Student: The target is a peptidoglycan binding-like domain-containing protein from Alphaproteobacteria.

Target sequence: MTRLTKPVGQAVQNQPGDARYVQFLLNEWRALRGMEALAVDGIVGPLTNAAIRAFQQAETGLVDGQVDRDGPSIKKLEALHIATIVAHVNPIDPYSIHSGLPPVLGTLTPERMADHYLDELRKAQG

Starting minibinder: QRLEFIEKFANIIAGKSDDEVVKAVAKEVNKRAEELEKKGDKKEKEIFIKRAKSLFIALKKFFQ

Predicted structure:
């Protein structure tokens, strides 16, 4: 069961909740690469479409501008999210914490991480 | 490096079932816990265990 209800991207009817979720996940990936964050507003405009295509070019190799409900883009985005959380649990180097991870993840206590994660998911779906 | 781990681990778990992801995460947590035990830094180990517990709570909610 995927976290998306409908596809997100170019030439699809974008549901705002799904779009916010994809924008959130893209921002985690973009932070790892030093890229500026997208607005997490549920509006799929040129910036969000370009980010989807850039992600696909870099991470999946299938560049169609669409994050399908059960396709390789969403699977990789969610996998990167999980891997980022796992990496955050291991504070090997304060320098590494600042080099591509969102500051919010780096400052949360373990209990607050769970609450923050659920809140972000609800916002992305809402 | 953190980025190399994130990309490698994401490739391992991408498209896997929820159960397989939880098992893969548990394996990484156990591996790190063993490394910290050998290192002997009690404070670092305590912080890691607390964060790992919250990680599994968050994963469980994510997979619901």
């Amino acid at each position: 069961m995927t976290r998306l209800t409908k596809p997100v991207g170019q030439a699809v009817q974008n549901q705002p909740g799904d779009a916010r979720y994809v924008q959130f996940l893209l921002n985690e990936w973009r932070a790892l690469r030093g890229m500026e964050a997208l607005a997490v507003d549920g509006i799929v405009g040129p910036l969000t479409n370009a980010a989807i295509r850039a992600f696909q070019q870099a991470e999946t190799g299938l560049v169609d501008g669409q994050v399908d409900r059960d396709g390789p883009s969403i699977k990789k985005l969610e996998a990167l999210h999980i891997a980022t959380i796992v990496a955050h649990v291991n504070p090997i180097d304060p320098y590494s914490i600042h080099s591509g991870l969102p500051p919010v993840l780096g400052t949360l206590t373990p209990e607050r991480m769970a609450d923050h994660y659920l809140d972000e998911l609800r916002k992305a779906q809402g | 490096q953190r980025l190399e781990f994130i990309e490698k681990f994401a490739n391992i778990i991408a498209g896997k079932s929820d159960d397989e992801v939880v098992k893969a995460v548990a394996k990484e947590v156990n591996k790190r816990a063993e490394e910290l035990e050998k290192k002997g830094d009690k404070k670092e180990k305590e912080i890691f265990i607390k964060r790992a517990k919250s990680l599994f709570i968050a994963l469980k909610k994510f997979f619901q």

Tutor: However plausible they seem, all the structures and binding effects here are predictions, not measurements.

Student: The first candidate has the replacement L55A. Binder L55 rests against target I85, V86 and V89. Is the target predicted to be bound more firmly?

Tutor: Yes, more firmly, so this becomes the baseline. A55 only grazes target I85 and V89, while the binder shifts, bringing its R51 against target H88 and its F63 away from target I82. The smaller side chain may let the helix settle better.

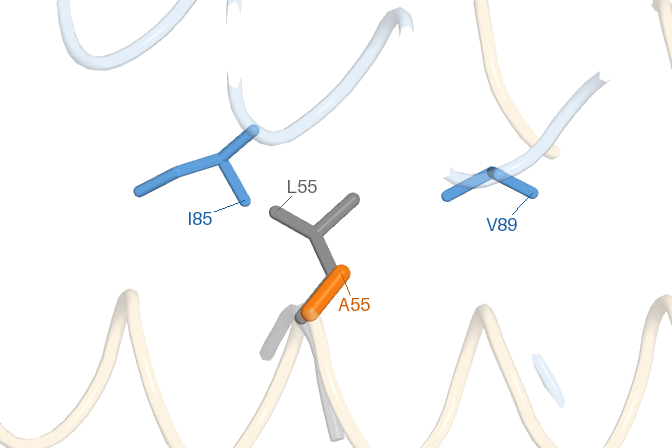
L55A beside target I85 and V89, with the old binder overlaid on the new pose, the old side chain gray, the new one orange and target residues blue. Throughout, dashed lines are the polar contacts of just the one model drawn; the discussion ignores those that don't recur across predictions.

Student: Next come A10M, N30D and K45E. A10 sits against target A79 and L80, N30 brushes E111, A114 and D115, and K45 meets P110. Do they reduce the hold?

Tutor: Yes, the predicted hold is greatly reduced. M10 also reaches target K76, D30 skims M113, and E45 loses contact. Methionine may crowd a snug spot, or the acidic target patch may repel D30.

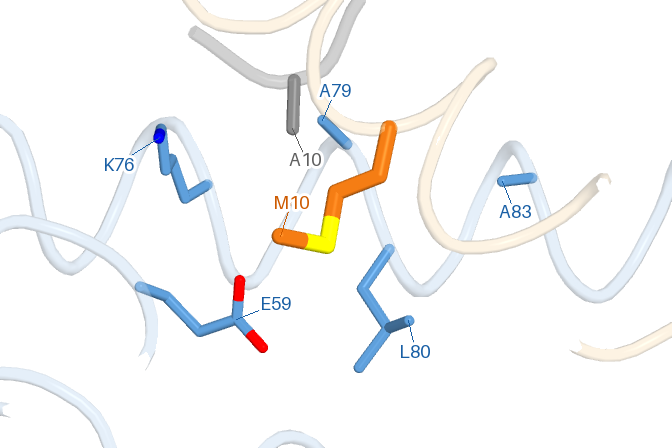
A10M with target K76, A79, L80 and A83.

Student: What outcome is expected from N11R, E37D and F48Y? N11 hydrogen-bonds to target K76, E37 grazes P110, and F48 lies against V89 and P110.

Tutor: Binding is likely much impaired. R11 and D37 have no lasting contacts, and Y48 trades target P110 for N90. Putting arginine near the positive target K76 is one plausible cost.

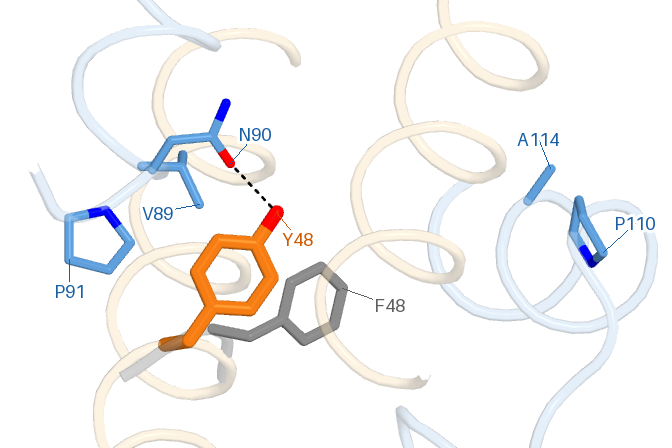
F48Y with target V89, N90, P91 and P110.

Student: K23, E37 and K60 lightly touch the target, at R122, at P110, and at L121 and A124 respectively. True or false: K23D, E37M and K60E together bind less tightly.

Tutor: False; predicted binding is roughly equal, and the baseline stays. None of the new residues keeps contact, suggesting those light touches contribute little.

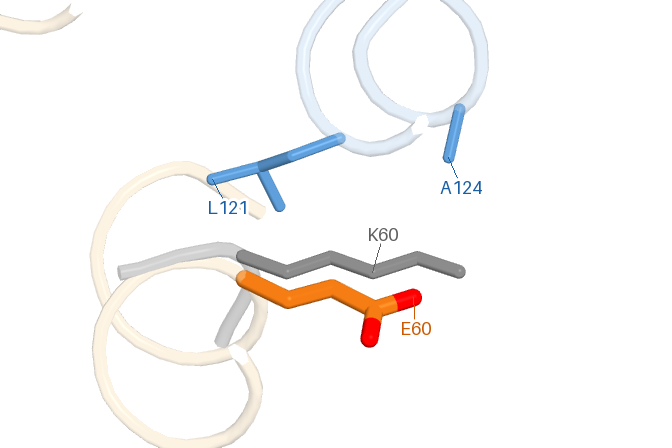
K60E with target L121 and A124.

Student: I6 nestles among target L32, A83, T84 and A87, V29 meets A114, and N30 skirts the E111 patch. Do I6Y, V29L and N30H bind more firmly?

Tutor: No, less firmly in the model. Y6 keeps the same partners, L29 moves to target V89, and H30 loses touch. The larger residues may nudge the binder out of its fit.

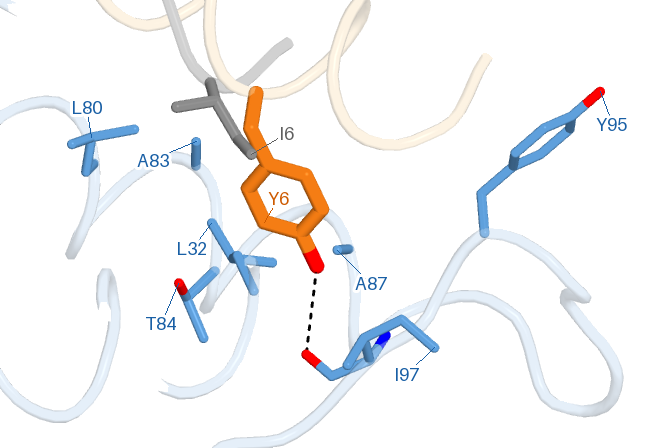
I6Y with target L32, A83, T84 and A87.

Student: Do F5M, I6L and K23L reduce the hold? F5 covers target V86 and A87, I6 occupies that same niche, and K23 brushes R122.

Tutor: Yes, the predicted hold drops sharply, and no reliable pose emerges. All three new residues are hydrophobic, so shape may matter at positions 5 and 6, though neither is tested alone.

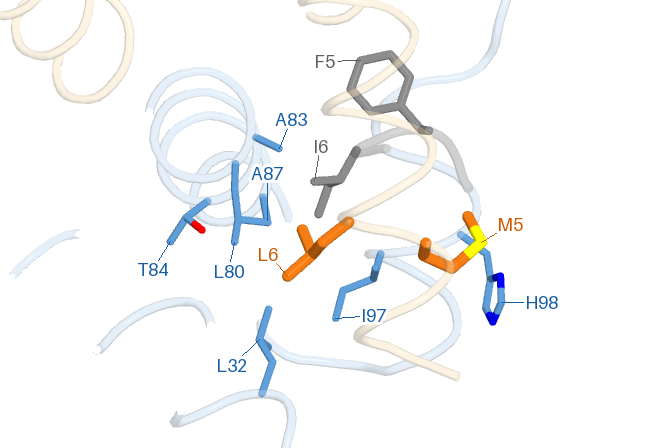
I6L and F5M with target L32, A83, T84 and A87.

Student: What is expected of F48H alone, given that F48 contacts target V89 and P110?

Tutor: Binding is likely far poorer. H48 keeps only target V89, and binder R51 and F62 lose target H88 and R3, respectively. This nonpolar patch seems to prefer phenylalanine to a more polar ring, which also fits the F48Y candidate.

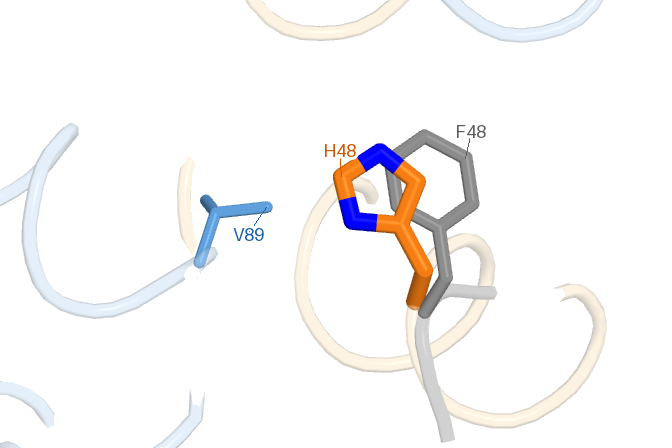
F48H with target V89, the old binder overlaid on the new pose.

Student: F5 lies on target V86 and A87, N30 borders the E111 patch, and F56 meets Y117 and E120. True or false: F5E, N30I and F56I bind less tightly.

Tutor: True, far less tightly by prediction, with no trustworthy pose. Losing two aromatic rings and placing a charge against a nonpolar surface could each contribute.

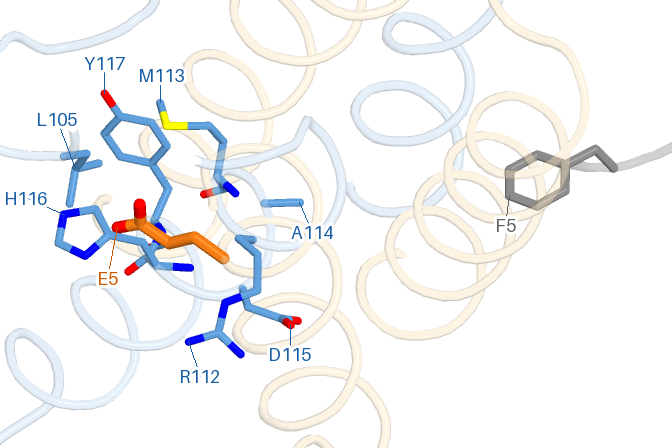
F5E in the variant overlaid on the earlier pose, with target L105 and R112 through Y117.

Student: Q1 has no regular partner, N11 hydrogen-bonds to target K76, and A58 touches I85. Do Q1S, N11D and A58K bind more firmly than the baseline?

Tutor: Yes, they are predicted to, and all three carry forward. S1 grazes target I92, K58 stays against I85, and D11 forms a salt bridge with K76. Charge pairing would fit the poor showing with arginine there, but no candidate isolates it.

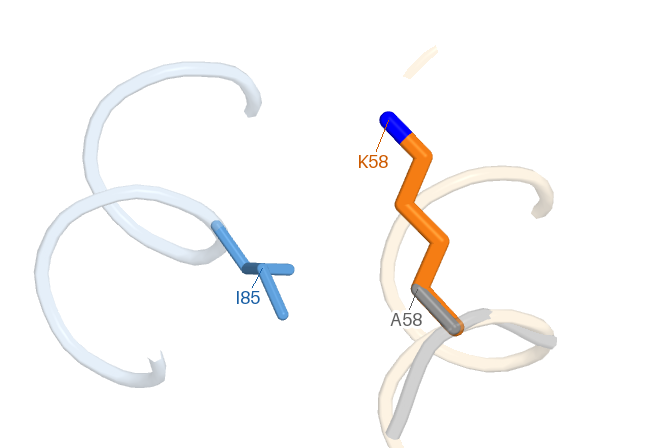
A58K with target I85.

Student: Do F9W, L36I and K60D reduce the hold? F9 lies on target A83 and V86, L36 is unengaged, and K60 now forms a salt bridge with E120 and touches A124.

Tutor: Yes, the modelled hold is much reduced. W9 keeps its partners, I36 stays unengaged, and D60 loses the bridge. Tryptophan may be too bulky, or the charge reversal may hurt, although K60E was tolerated before that bridge appeared.

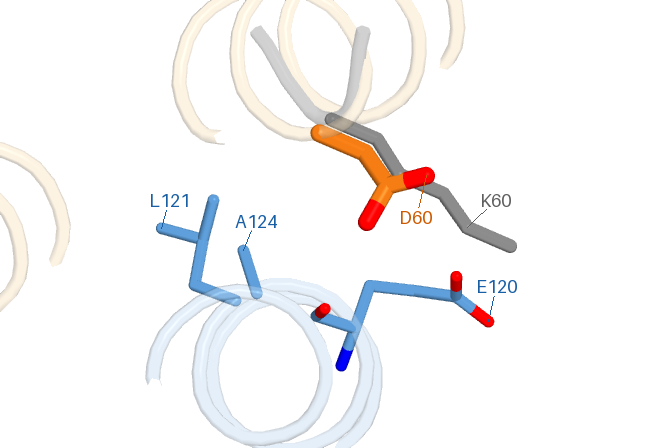
K60D with target E120, L121 and A124.

Student: E7 sits near the like-charged target E59. What is the expected outcome of E7M?

Tutor: Binding is likely severely impaired. M7 finds no stable partner, and the binder adopts a different pose. Removing a repulsion might have helped, so these contacts don't explain the result.

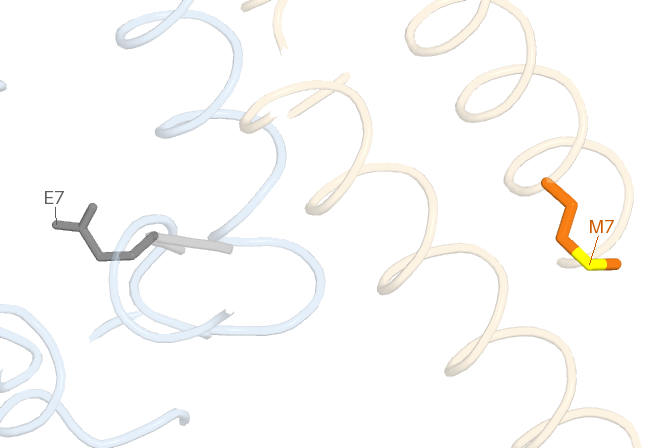
E7M with the old binder overlaid on the new pose and no target residue near enough to draw.

Student: I13 contacts target A79 and I82, E44 meets Y95, and F63 meets L121 and Q125. True or false: I13H, E44Q and F63Y bind less tightly.

Tutor: True, much less tightly in the prediction, and the pose is uncertain. Polar histidine may suit the greasy target A79 and I82 poorly, though the replacements can't be separated.

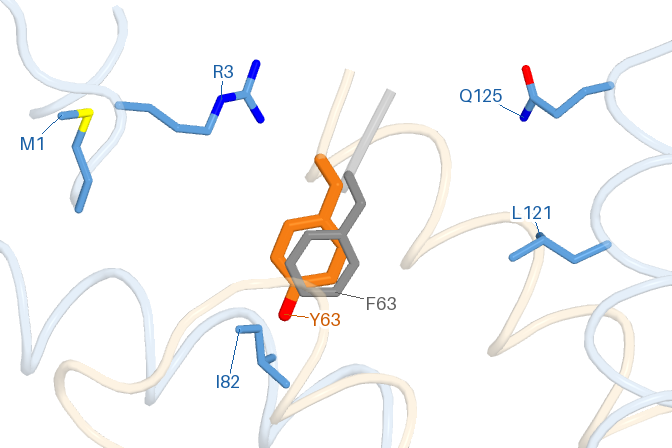
F63Y with target R3, I82, L121 and Q125.

Student: A26 touches target L118, D41 grazes Y95, and I49 rests on L105 and M113. Do A26F, D41T and I49R bind more firmly?

Tutor: No, about as firmly in the model, so the baseline stands. F26 reaches target M113, A114 and Y117, while T41 and R49 disengage. Gains and losses may cancel.

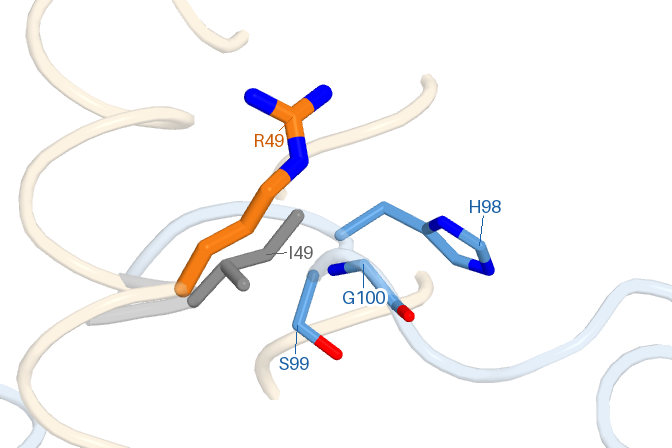
I49R with target H98, S99 and G100, the old binder overlaid on the new pose.

Student: Do R2Q, L3S and F63L reduce the hold? R2 skims target T84, A87 and I92, L3 leans on L32, and F63 on L121 and Q125.

Tutor: No, the predicted hold becomes firmer, making this the baseline. Q2 hydrogen-bonds to the backbone of target A87, while S3 only brushes L32, and L63 brushes R3 and I82. As the pose shifts, binder E7 pairs with target R33, and binder R32 bonds to the backbone of target V86. These polar links may outweigh the lost packing.

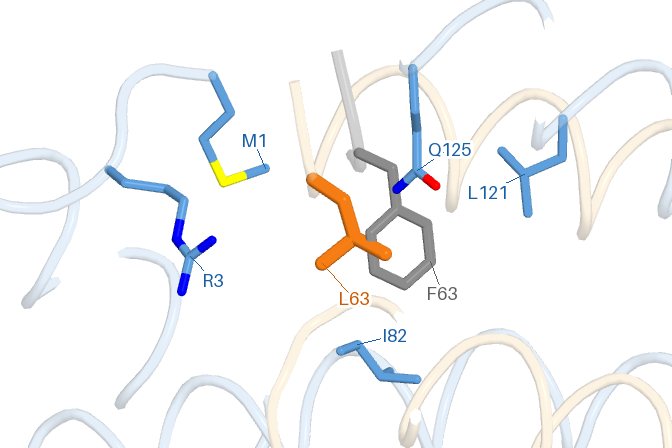
F63L with target R3, I82, L121 and Q125.

Student: S54 makes no consistent contact with the target. What is expected from S54Y?

Tutor: Binding is likely impaired. Y54 gains no partner, and binder R32 loses its hydrogen bonds to the backbone of target A87 and V89. The bulky ring seems to act indirectly, by shifting the pose.

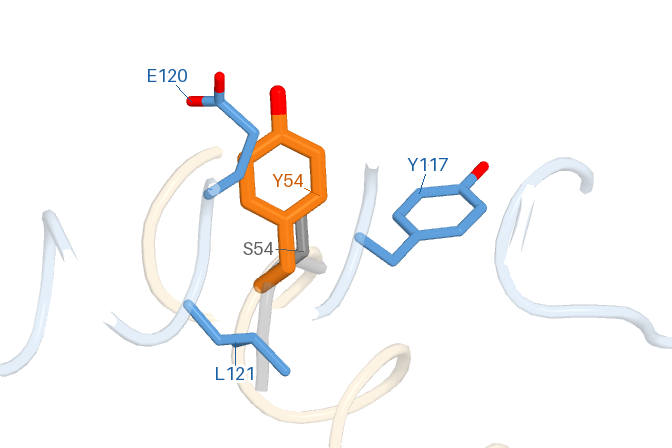
S54Y with target Y117, E120 and L121, the old binder overlaid on the new pose.

Student: F9 rests on target A83, K39 on I92, and G40 is free. True or false: F9L, K39S and G40K bind less tightly.

Tutor: True, predicted binding is far weaker. L9 touches target A79, I82 and A83, S39 and K40 lack partners, and binder Q2 loses its hydrogen bond. Leucine may seat the helix differently, or the loop may need glycine's flexibility.

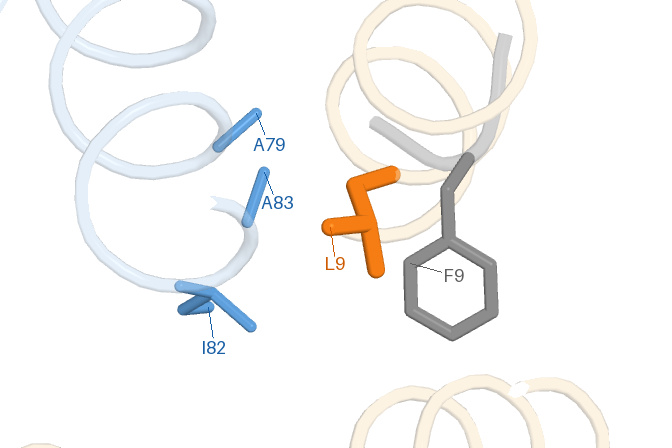
F9L with target A79, I82 and A83, the old binder overlaid on the new pose.

Student: A14 meets target K76, D19 is unengaged, and E34 grazes P110. Do A14V, D19E and E34K bind more firmly?

Tutor: No, just as firmly by prediction, so none is kept. V14 adds target K75 and A79, while E19 and K34 stay clear. Extra contact at this edge apparently brings little.

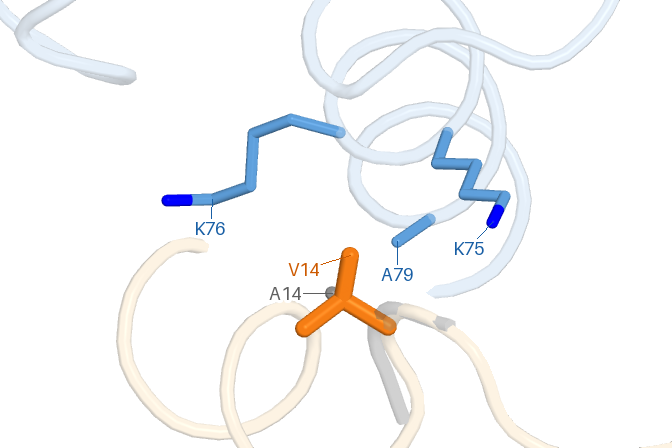
A14V with target K75, K76 and A79.

Student: Do F9A, V21L and I47M reduce the hold? F9 covers target A83, V21 touches I82, and I47 brushes P91.

Tutor: Yes, the computed hold falls steeply, leaving no dependable pose. Alanine probably leaves a gap where the ring sat, though the other replacements may contribute.

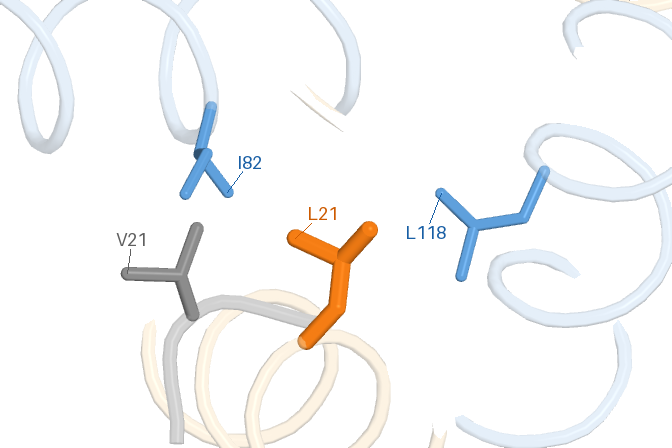
V21L with target I82 and L118.

Student: What is expected of I13L, G15E and E37M? I13 sits on target A79 and I82, while G15 grazes K75 and E37 grazes L101.

Tutor: Binding is likely far worse, with no convincing pose. E37M appeared earlier in a neutral candidate, so suspicion falls on isoleucine's shape or the loop glycine.

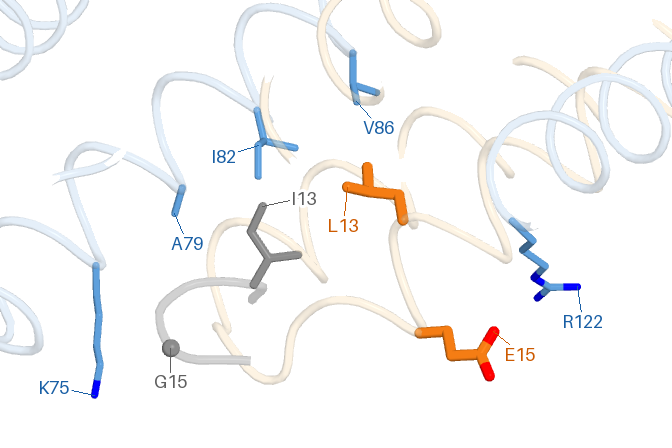
I13L and G15E overlaid on the earlier pose, with target K75, A79 and I82.

Student: Which design is best overall?

Tutor: The baseline carrying Q1S, R2Q, L3S, N11D, L55A, A58K and F63L. It has a confidently modelled interface and is predicted to bind far better than the start.

Final sequence: SQSEFIEKFADIIAGKSDDEVVKAVAKEVNKRAEELEKKGDKKEKEIFIKRAKSAFIKLKKFLQ

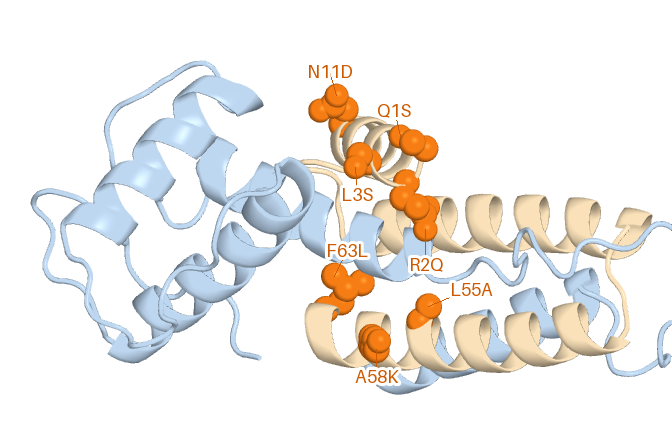
The final complex, with the target pale blue, the binder pale orange and side chains that differ from the start as orange spheres.

Student: What does this target want from a binder?

Tutor: The predictions favor a close hydrophobic fit along the target helix from A79 to A87, supplied by binder F5, I6, F9, A10 and I13, with V21, V25, L59 and F62 alongside. Binder F48 covers target V89, and F56 covers target Y117, L118 and L121. Position 55 does better with alanine than leucine.

Around that core, they favor acidic binder residues at 7 and 11, facing target R33 and K76, and hydrogen-bond donors at 2, 32 and 51, reaching the target backbone between V86 and N90.

They argue against histidine at binder position 48, methionine at 7 and tyrosine at 54, each tested alone. More tentatively, since these replacements come in groups, they favor avoiding a positive charge at 11, replacing the loop glycines, or reshaping positions 5, 6, 9, 10 and 13, even with similar hydrophobic residues.